# Edits to a nanobody against metallo-beta-lactamase domain-containing protein 1

The target is metallo-beta-lactamase domain-containing protein 1 from Trichostrongylidae, or possibly one domain of it: IILYYIILYYIILHYTVGTISIDVPLKGSANQTNDGRYNFVATITLIQDGGKNILVDTGLGTDINGRMQLMNALEKHDLVPPNVDVVVTTHGHPDHAGGVHDFPDAVHYQGWYIHHHTTFNLSSLFEGDRHPLTENVHLMRSAGHSSDDVAVVVNDEKTMGTVIVAGDTFMRREDLDYPMMWKPLSANETEQARSRRNLICEAAWIIPGHGSPFQVTRQMRVQFRC

The starting binder is a 121-residue nanobody: QVQLVETGGGLVQPGGSLRLSCAASGFTFSSHVAGWARQVPGKGLEWVSYINIDGSTDYQDSVKGRFTISRDNAKSTVYLQMNSLKPEDTAVYYCATLRVLPLGHPGLLSWGQGTQVTVSS

Co-folded model of the target and the binder:
């Protein structure tokens, strides 16, 4: 009887620990102001898997309101900055990498670098296409918008399927329809086109860098020749 | 105030030609990608062509060889020369611009009000 309860307790514990959570504390946007200037807000994504807290992008360092929204979202998950275990920076543009200083004790991933404080290592992205973070979360090479962009792949097969946090490999849903929204901004159009195809062919959902999450449809997979 | 004004639309027979113009004001046109999209009845909004700040161009497959985009930065104007027009080219044509920002920041499209092109016998 006692052994049966111990076994059941371990089964229940494993079910509760294995829950994946994906939240978007800051939904990215891009808007032109009335005076012809531009406001940009990069997407920030919080992923929880197996007791690990993973933050993807950190916003713009001078965006006071965005930083407040991020801190409020962490608090809603009963988190403070020291509780973030991993920070992934999809690429080094100021609006994606600007808040890394708020998470000095996290393990930071950018390009194929891993660092904690001032200690650096290489991830598997140095010579390959993927690097594991947790049981259900891995990094994927997604270069082209910049030289070393990284996407975050979340396998949530019980609810959403595969969710990919794309950074600016996909800026927003509309850039699928309007090449002028991404090609002129690309560091390497051919490489980014390959990365975009790879993400679309694998994802059920894309979380873009400057827009709302969108579902990958069968028509999109045909468009990208998956 | 940013403003884009399209002209040159109209009714034309199949096989005919039209030249669309888009005059830009309220911003430095030469620092912007300029392009055209069209609202085709029953198909929604689709891109047609764009011209980069360095003069390089791109076209949707359905218009390659028939349409030519060009720009005149001194006049702050982008043009679309449409030849060998087909009934399926019937649409409202919108001019669009996108500022090229340093470091590859995402641009935002500014849109004109549109000009109707009708290809019909």
């Amino acid at each position: 009887i006692i052994l049966y309860y111990i076994i059941l307790y371990y089964i229940i514990l494993h079910y509760t620990v294995g829950t994946i959570s994906i939240d978007v504390p800051l939904k990215g946007s891009a808007n032109q102001t009335n005076d012809g200037r531009y406001n940009f807000v990069a997407t920030i994504t919080l992923i929880q898997d197996g007791g690990k807290n993973i933050l993807v992008d950190t916003g713009l360092g001078t965006d006071i309101n965005g930083r407040m929204q991020l801190m409020n979202a962490l608090e809603k998950h009963d988190l403070v900055p020291p509780n973030v275990d991993v920070v992934v920076t999809t690429h080094g543009h100021p609006d994606h990498a600007g808040g890394v200083h708020d998470f000095p004790d996290a393990v930071h991933y950018q390009g194929w670098y891993i660092h904690h404080h001032t200690t650096f290592n290489l991830s598997s992205l140095f010579e390959g296409d993927r690097h594991p973070l947790t049981e259900n979360v891995h990094l994927m090479r997604s270069a082209g918008h910049s030289s070393d962009d990284v996407a975050v792949v979340v396998n949530d097969e019980k609810t959403m399927g595969t969710v990919i946090v794309a950074g600016d490999t996909f800026m927003r849903r509309e850039d699928l329809d309007y090449p002028m929204m991404w090609k002129p901004l690309s560091a390497n159009e051919t490489e980014q086109a390959r990365s975009r195809r790879n993400l679309i062919c694998e994802a059920a959902w894309i979380i873009p860098g400057h827009g709302s999450p969108f579902q990958v449809t069968r028509q999109m997979r045909v468009q990208f020749r998956c | 105030q940013v403003q884009l004004v399209e002209t040159g639309g109209g009714l034309v027979q199949p096989g005919g030609s039209l030249r669309l113009s888009c005059a830009a004001s309220g911003f430095t046109f030469s620092s912007h990608v300029a392009g055209w999209a069209r609202q085709v009845p029953g198909k929604g909004l689709e891109w047609v062509s764009y011209i980069n700040i360095d003069g390089s161009t791109d076209y949707q497959d359905s218009v390659k060889g028939r349409f030519t985009i060009s720009r005149d930065n001194a006049k702050s104007t982008v043009y679309l020369q449409m030849n060998s027009l087909k009934p399926e080219d019937t649409a409202v044509y919108y001019c669009a611009t996108l500022r090229v920002l340093p470091l590859g920041h995402p641009g935002l499209l500014s849109w004109g009000q549109g000009t109707q092109v009708t290809v019909s016998s």

The site has two parts. The binder's framework, CDR1 and CDR2 meet a largely nonpolar stretch of the target from Tyr178 to Pro184. CDR3 extends from there to a mixed surface that includes target Tyr38, Phe40, His93, Pro94 and Asp95.

All structures and outcomes here are computed, and no binding has been measured. Numbering is sequential along each chain and follows no antibody scheme. Each variant is built on and compared with the reference, the best design up to that point.

## L98A, L103F and L108E

In the binder's CDR3, Leu98 rests on target Met180 and Met181, Leu103 on Pro94, and Leu108 on Ala30, Asn31 and Tyr38. Together, the three changes seem to do little to predicted binding, and they are not kept. Ala98 and Glu108 only graze the target, while Phe103 retains a backbone hydrogen bond to His93 and lies against both His93 and Pro94. Gains and losses may cancel.

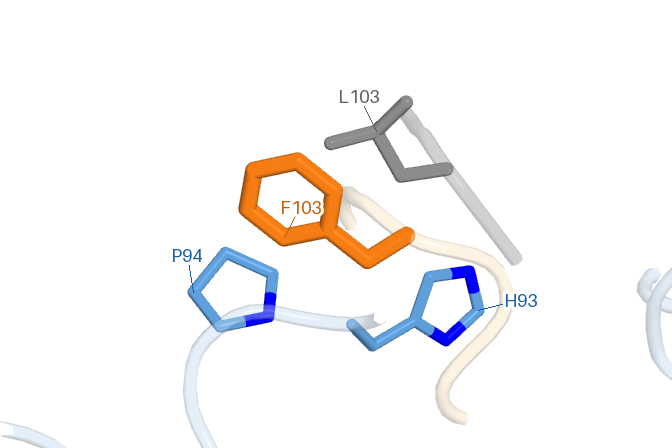
L103F beside target His93 and Pro94, with the old side chain gray, the new one orange and target residues blue. Throughout, dashed lines are the polar contacts of just the one model drawn; the text follows the consensus of the predictions, so the two can differ.

## Y50N

Binder Tyr50, in CDR2, covers target Pro179, Met180 and Pro184. Due to Y50N, the modelled interaction is undermined, and the edit is dropped. The variant cannot be placed with confidence. A short polar amide probably cannot replace an aromatic ring on this nonpolar patch.

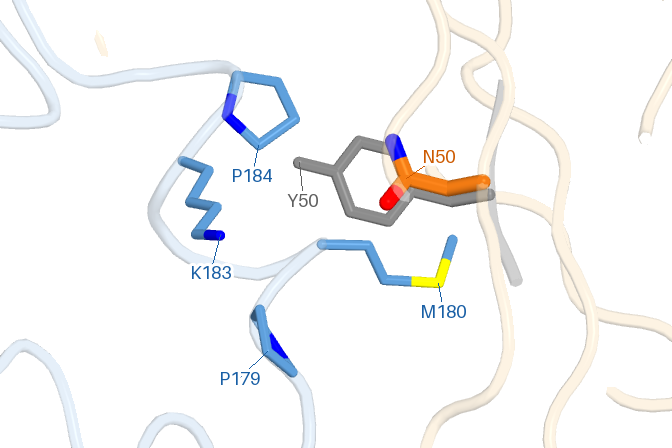
Y50N with target Pro179, Met180, Lys183 and Pro184.

## H105M

Binder His105, in CDR3, lies against target Asp95. Introduced into the reference, H105M roughly preserves predicted binding and is not adopted. Methionine settles on target Phe40 instead, apparently trading a polar neighbour for a nonpolar one of similar value.

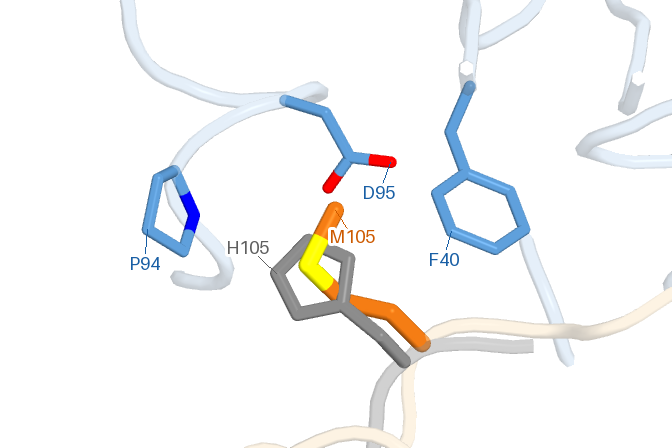
H105M with target Phe40, Pro94 and Asp95.

## G107K

The backbone of binder Gly107, in CDR3, hydrogen-bonds to target Arg172. After G107K, the expected affinity is lower, so glycine stays. No reliable pose emerges. The loop may need glycine's flexibility, or may lack room for a long, charged side chain.

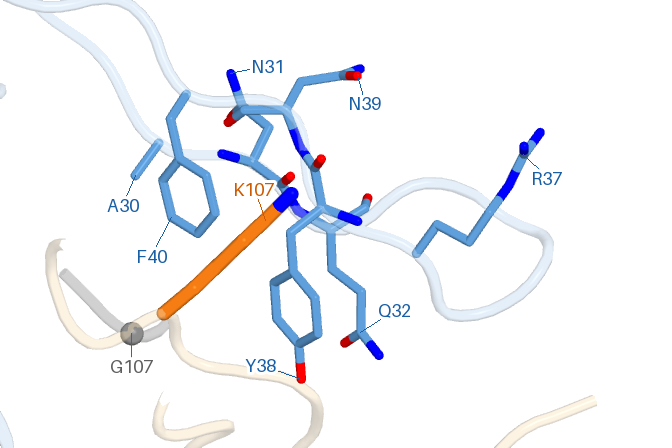
G107K laid onto the earlier design's pose, with target residues including Ala30, Gln32, Tyr38 and Phe40.

## Y50W

This edit puts a larger ring in place of binder Tyr50, over target Pro179, Met180 and Pro184. The change seems to hurt predicted binding and is discarded. The pose is again uncertain. Since asparagine also fares worse, the patch probably favors tyrosine's particular size and shape.

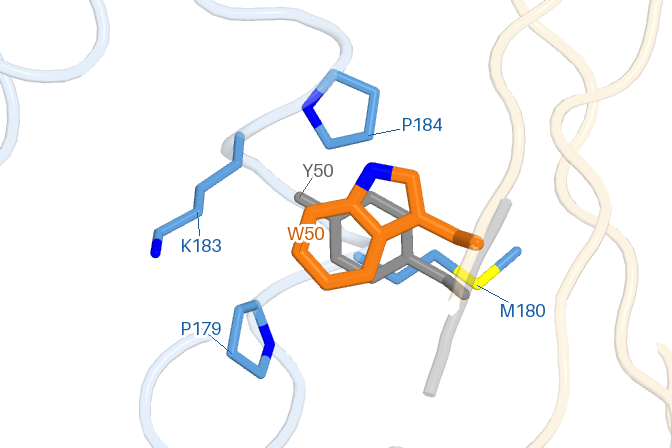
Y50W with target Pro179, Met180, Lys183 and Pro184.

## L101G

Binder Leu101, in CDR3, leans on target Phe40. With L101G, the computed interaction is reinforced, and this variant becomes the reference. Gly101 has no lasting contact with the target, but its neighbours shift. Binder Arg99 gains a hydrogen bond to target Tyr38, Leu103 leaves His93 and Pro94 for Tyr38, and His105 reaches Ala30. Glycine may free the loop to seat itself better.

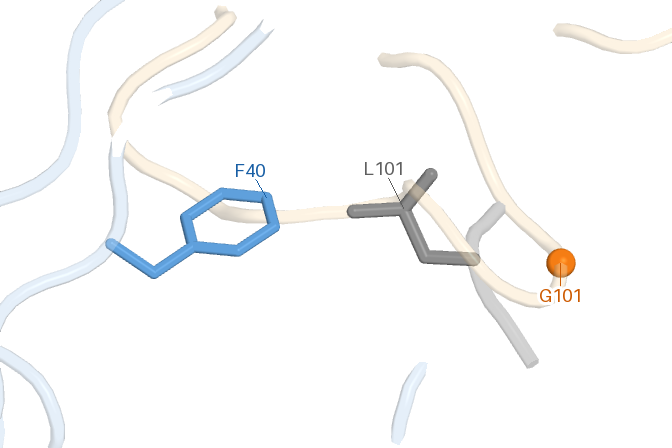
L101G with target Phe40.

## V100W, L103R and L108M

In the reference CDR3, Val100 touches target Leu185, Leu103 touches Tyr38, and Leu108 touches Asn31, Gln32 and Tyr38. Engineered in together, these edits greatly loosen predicted binding, and none is retained. The model finds no dependable binding mode. Bulk at 100 or charge at 103 could be responsible, but the three effects cannot be separated.

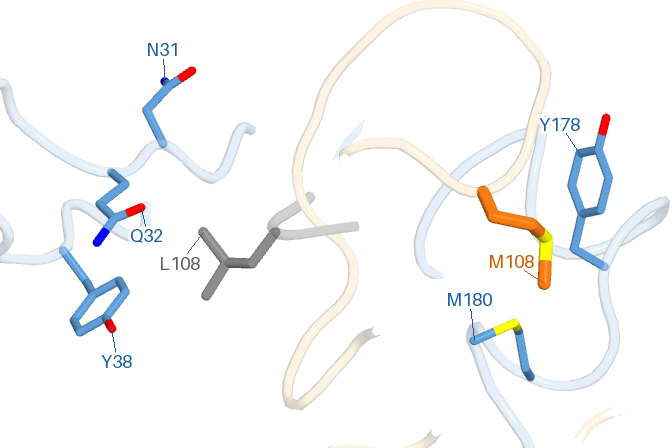
L108M laid onto the earlier design's pose, with target Asn31, Gln32, Tyr38, Tyr178 and Met180.

## P106F

Binder Pro106, in CDR3, now nestles against target Met171, Arg172, Met181 and Leu185. After P106F, the predicted affinity is lower, and proline is kept. Phenylalanine lies instead against target Phe40, Asp95 and His210, with a backbone hydrogen bond to Arg172. Binder Arg99 loses its hydrogen bond to Tyr38, and His105 leaves Ala30 and Phe40. Despite new contacts elsewhere, the loop seems better served by proline's compact, rigid ring.

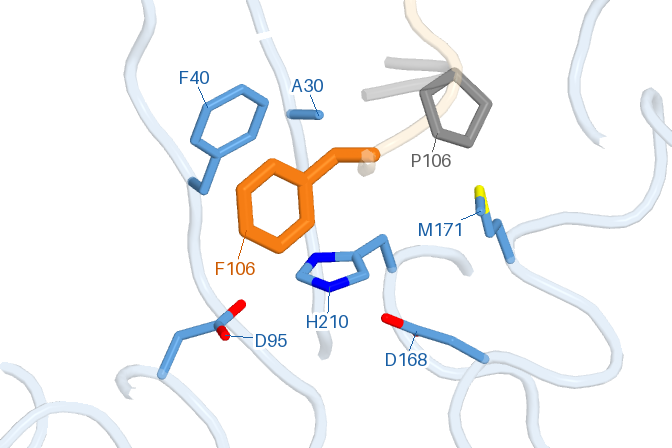
P106F, with the old binder laid onto the new pose and target residues including Phe40, Asp95, Met171 and His210.

## A96L

Binder Ala96, at the base of CDR3, touches target Met180. The A96L change seems to help predicted binding and enters the reference. Leucine keeps the same partner and probably fills the space beside the methionine more fully. Elsewhere, binder Leu108 regains target Ala30, while framework Leu45 loses Tyr178.

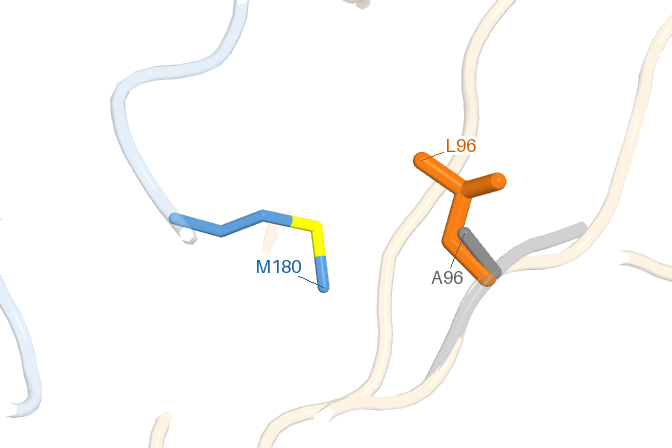
A96L with target Met180.

## L109Y

Binder Leu109, in CDR3, sits against target Met180 and Met181. Due to L109Y, the modelled interaction is severely undermined, and leucine remains. The variant has no trustworthy pose. A longer, rigid ring with a polar tip may not fit where leucine meets the two methionines.

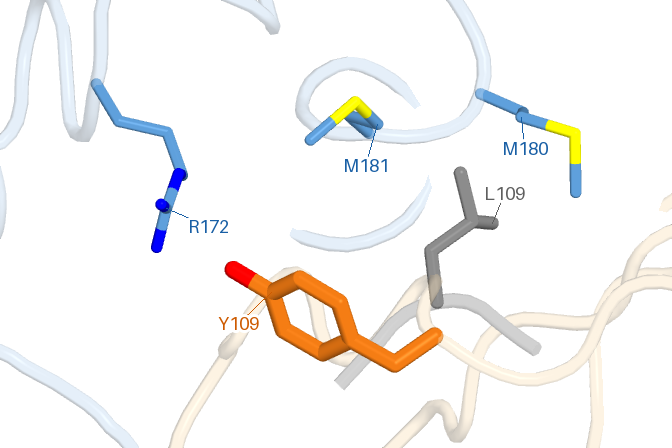
L109Y laid onto the earlier design's pose, with target Arg172, Met180 and Met181.

## V33I, R99W and L108Q

Binder Val33, in CDR1, contacts target Met180 and Pro184. In CDR3, Arg99 lies along Tyr38 and hydrogen-bonds to it, while Leu108 touches Ala30, Asn31, Gln32, Tyr38 and Phe40. Added to the reference, these edits tighten predicted binding, and all three are carried forward.

Ile33 keeps valine's partners, and Trp99 spans target Tyr38 and Phe40. Gln108 hydrogen-bonds to the backbone of Ala30 and, through its own backbone, to Tyr38. Binder Leu103 moves back to target His93 and Pro94, and His105 gains a hydrogen bond to Asp95. Aromatic packing and added hydrogen bonds plausibly contribute, but no single edit can be credited.

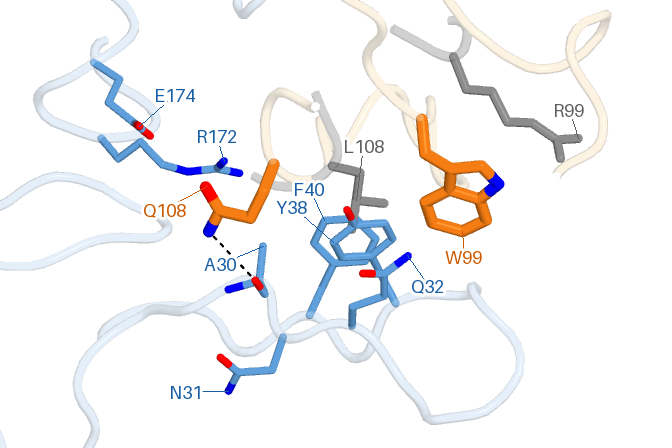
L108Q and R99W with target residues including Ala30, Gln32, Tyr38 and Phe40.

## L103H

Binder Leu103 rests on target His93 and Pro94. After L103H, the computed affinity is much lower, and the edit is set aside. Histidine keeps both partners and adds a backbone hydrogen bond to His93. Other contacts appear, including a hydrogen bond from binder His105 to target Asp168, but Gln108 loses its hold on Ala30 and Tyr38. That loss may explain the outcome better than ring size does, since phenylalanine was tolerated at 103 in an earlier combination.

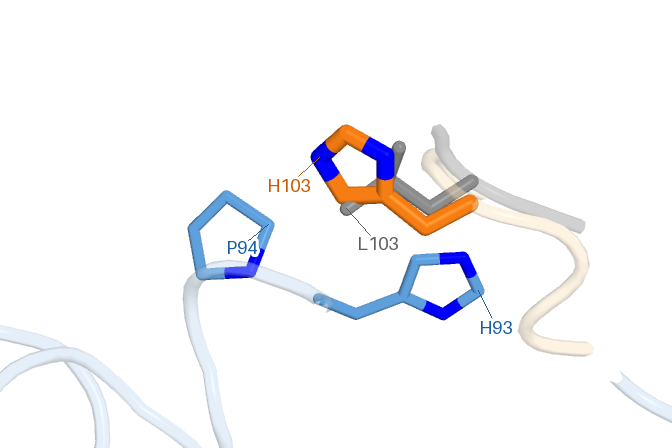
L103H with target His93 and Pro94.

## A34E

Binder Ala34, in CDR1, only brushes target Met180. The A34E change seems to help predicted binding and joins the reference. Glutamate is just as marginal a contact, and the only gain is between binder Trp99 and target Arg37. The contacts do not clearly explain the improvement.

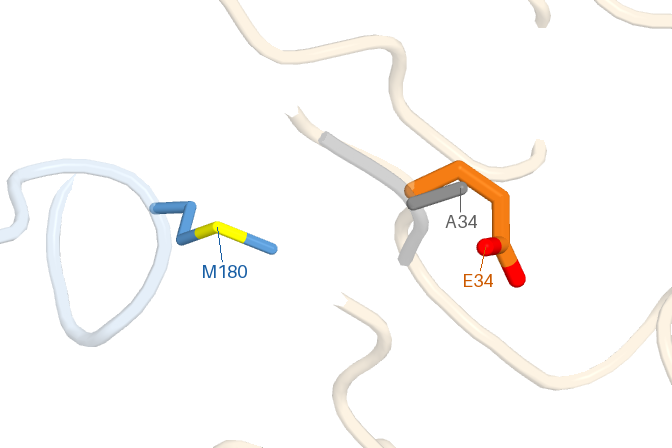
A34E with target Met180.

## L96W

Binder Leu96 sits against target Met180. With L96W, the predicted interaction is badly undermined, so leucine is retained. The complex is no longer modelled with confidence. Leucine improves on alanine here, but tryptophan probably overfills the space.

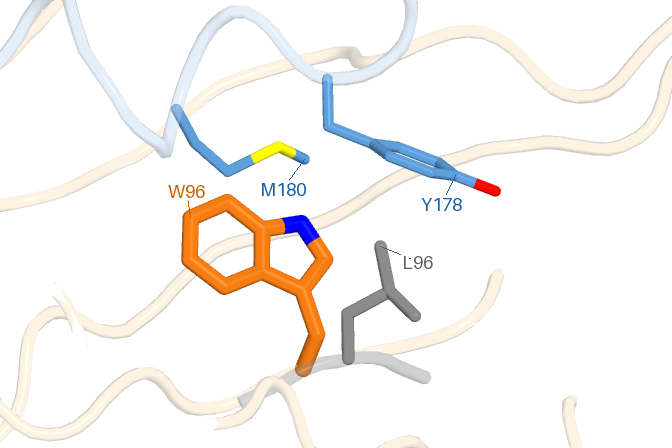
L96W with target Tyr178 and Met180.

## G104K

Binder Gly104, in CDR3, makes only glancing contact with target His145, Met171 and Leu185. Built into the reference, G104K leaves predicted binding about the same and is not taken up. Lysine lies against Leu185, which suggests room for a side chain but little to gain from this one.

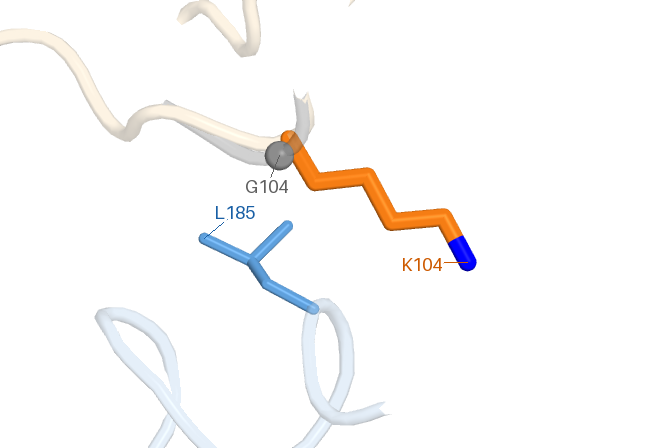
G104K with target Leu185.

## Final design

The best design carries V33I, A34E, A96L, R99W, L101G and L108Q. It is predicted to bind far better than the starting nanobody, and its interface is modelled with confidence.

Its sequence is: QVQLVETGGGLVQPGGSLRLSCAASGFTFSSHIEGWARQVPGKGLEWVSYINIDGSTDYQDSVKGRFTISRDNAKSTVYLQMNSLKPEDTAVYYCLTLWVGPLGHPGQLSWGQGTQVTVSS

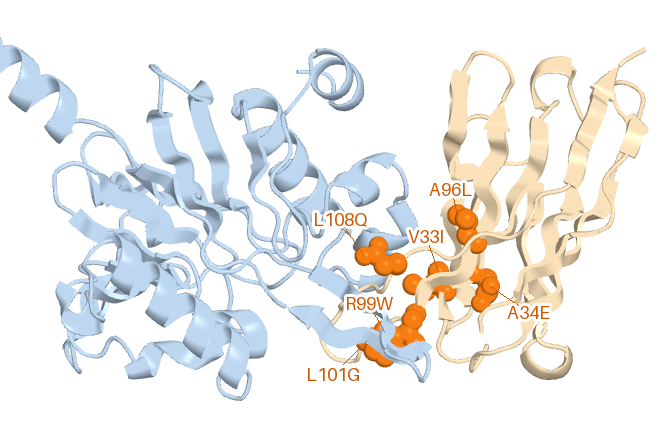
The final complex, with the target pale blue, the binder pale orange and side chains that differ from the start as orange spheres.

## What the predictions favor

The predictions favor a closely fitted nonpolar surface around target Met180 and its neighbours. Binder Ile33, Tyr50, Leu96, Leu98 and Leu109 supply it, while Trp47 and Trp111 rest on target Tyr178 and Asp58 forms a salt bridge with Lys183. Size matters here: tyrosine is preferred at 50 and leucine at 96 and 109, and larger rings fare worse at all three.

In CDR3, the favored loop has glycine at 101, proline at 106 and glycine at 107, with the backbone of the last two hydrogen-bonded to target Arg172. Tryptophan at 99 and glutamine at 108 engage the region around target Tyr38, although they are supported only as a set with Ile33. Leucine suits 103, beside target Pro94, and glutamate is favored at 34 for unclear reasons. Positions 104 and 105 each tolerate the one substitution tried.

Beyond oversized rings near Met180, the predictions argue against asparagine at 50, histidine at 103, phenylalanine at 106 and lysine at 107. A new local contact does not ensure a better design, particularly when the rest of CDR3 shifts with it.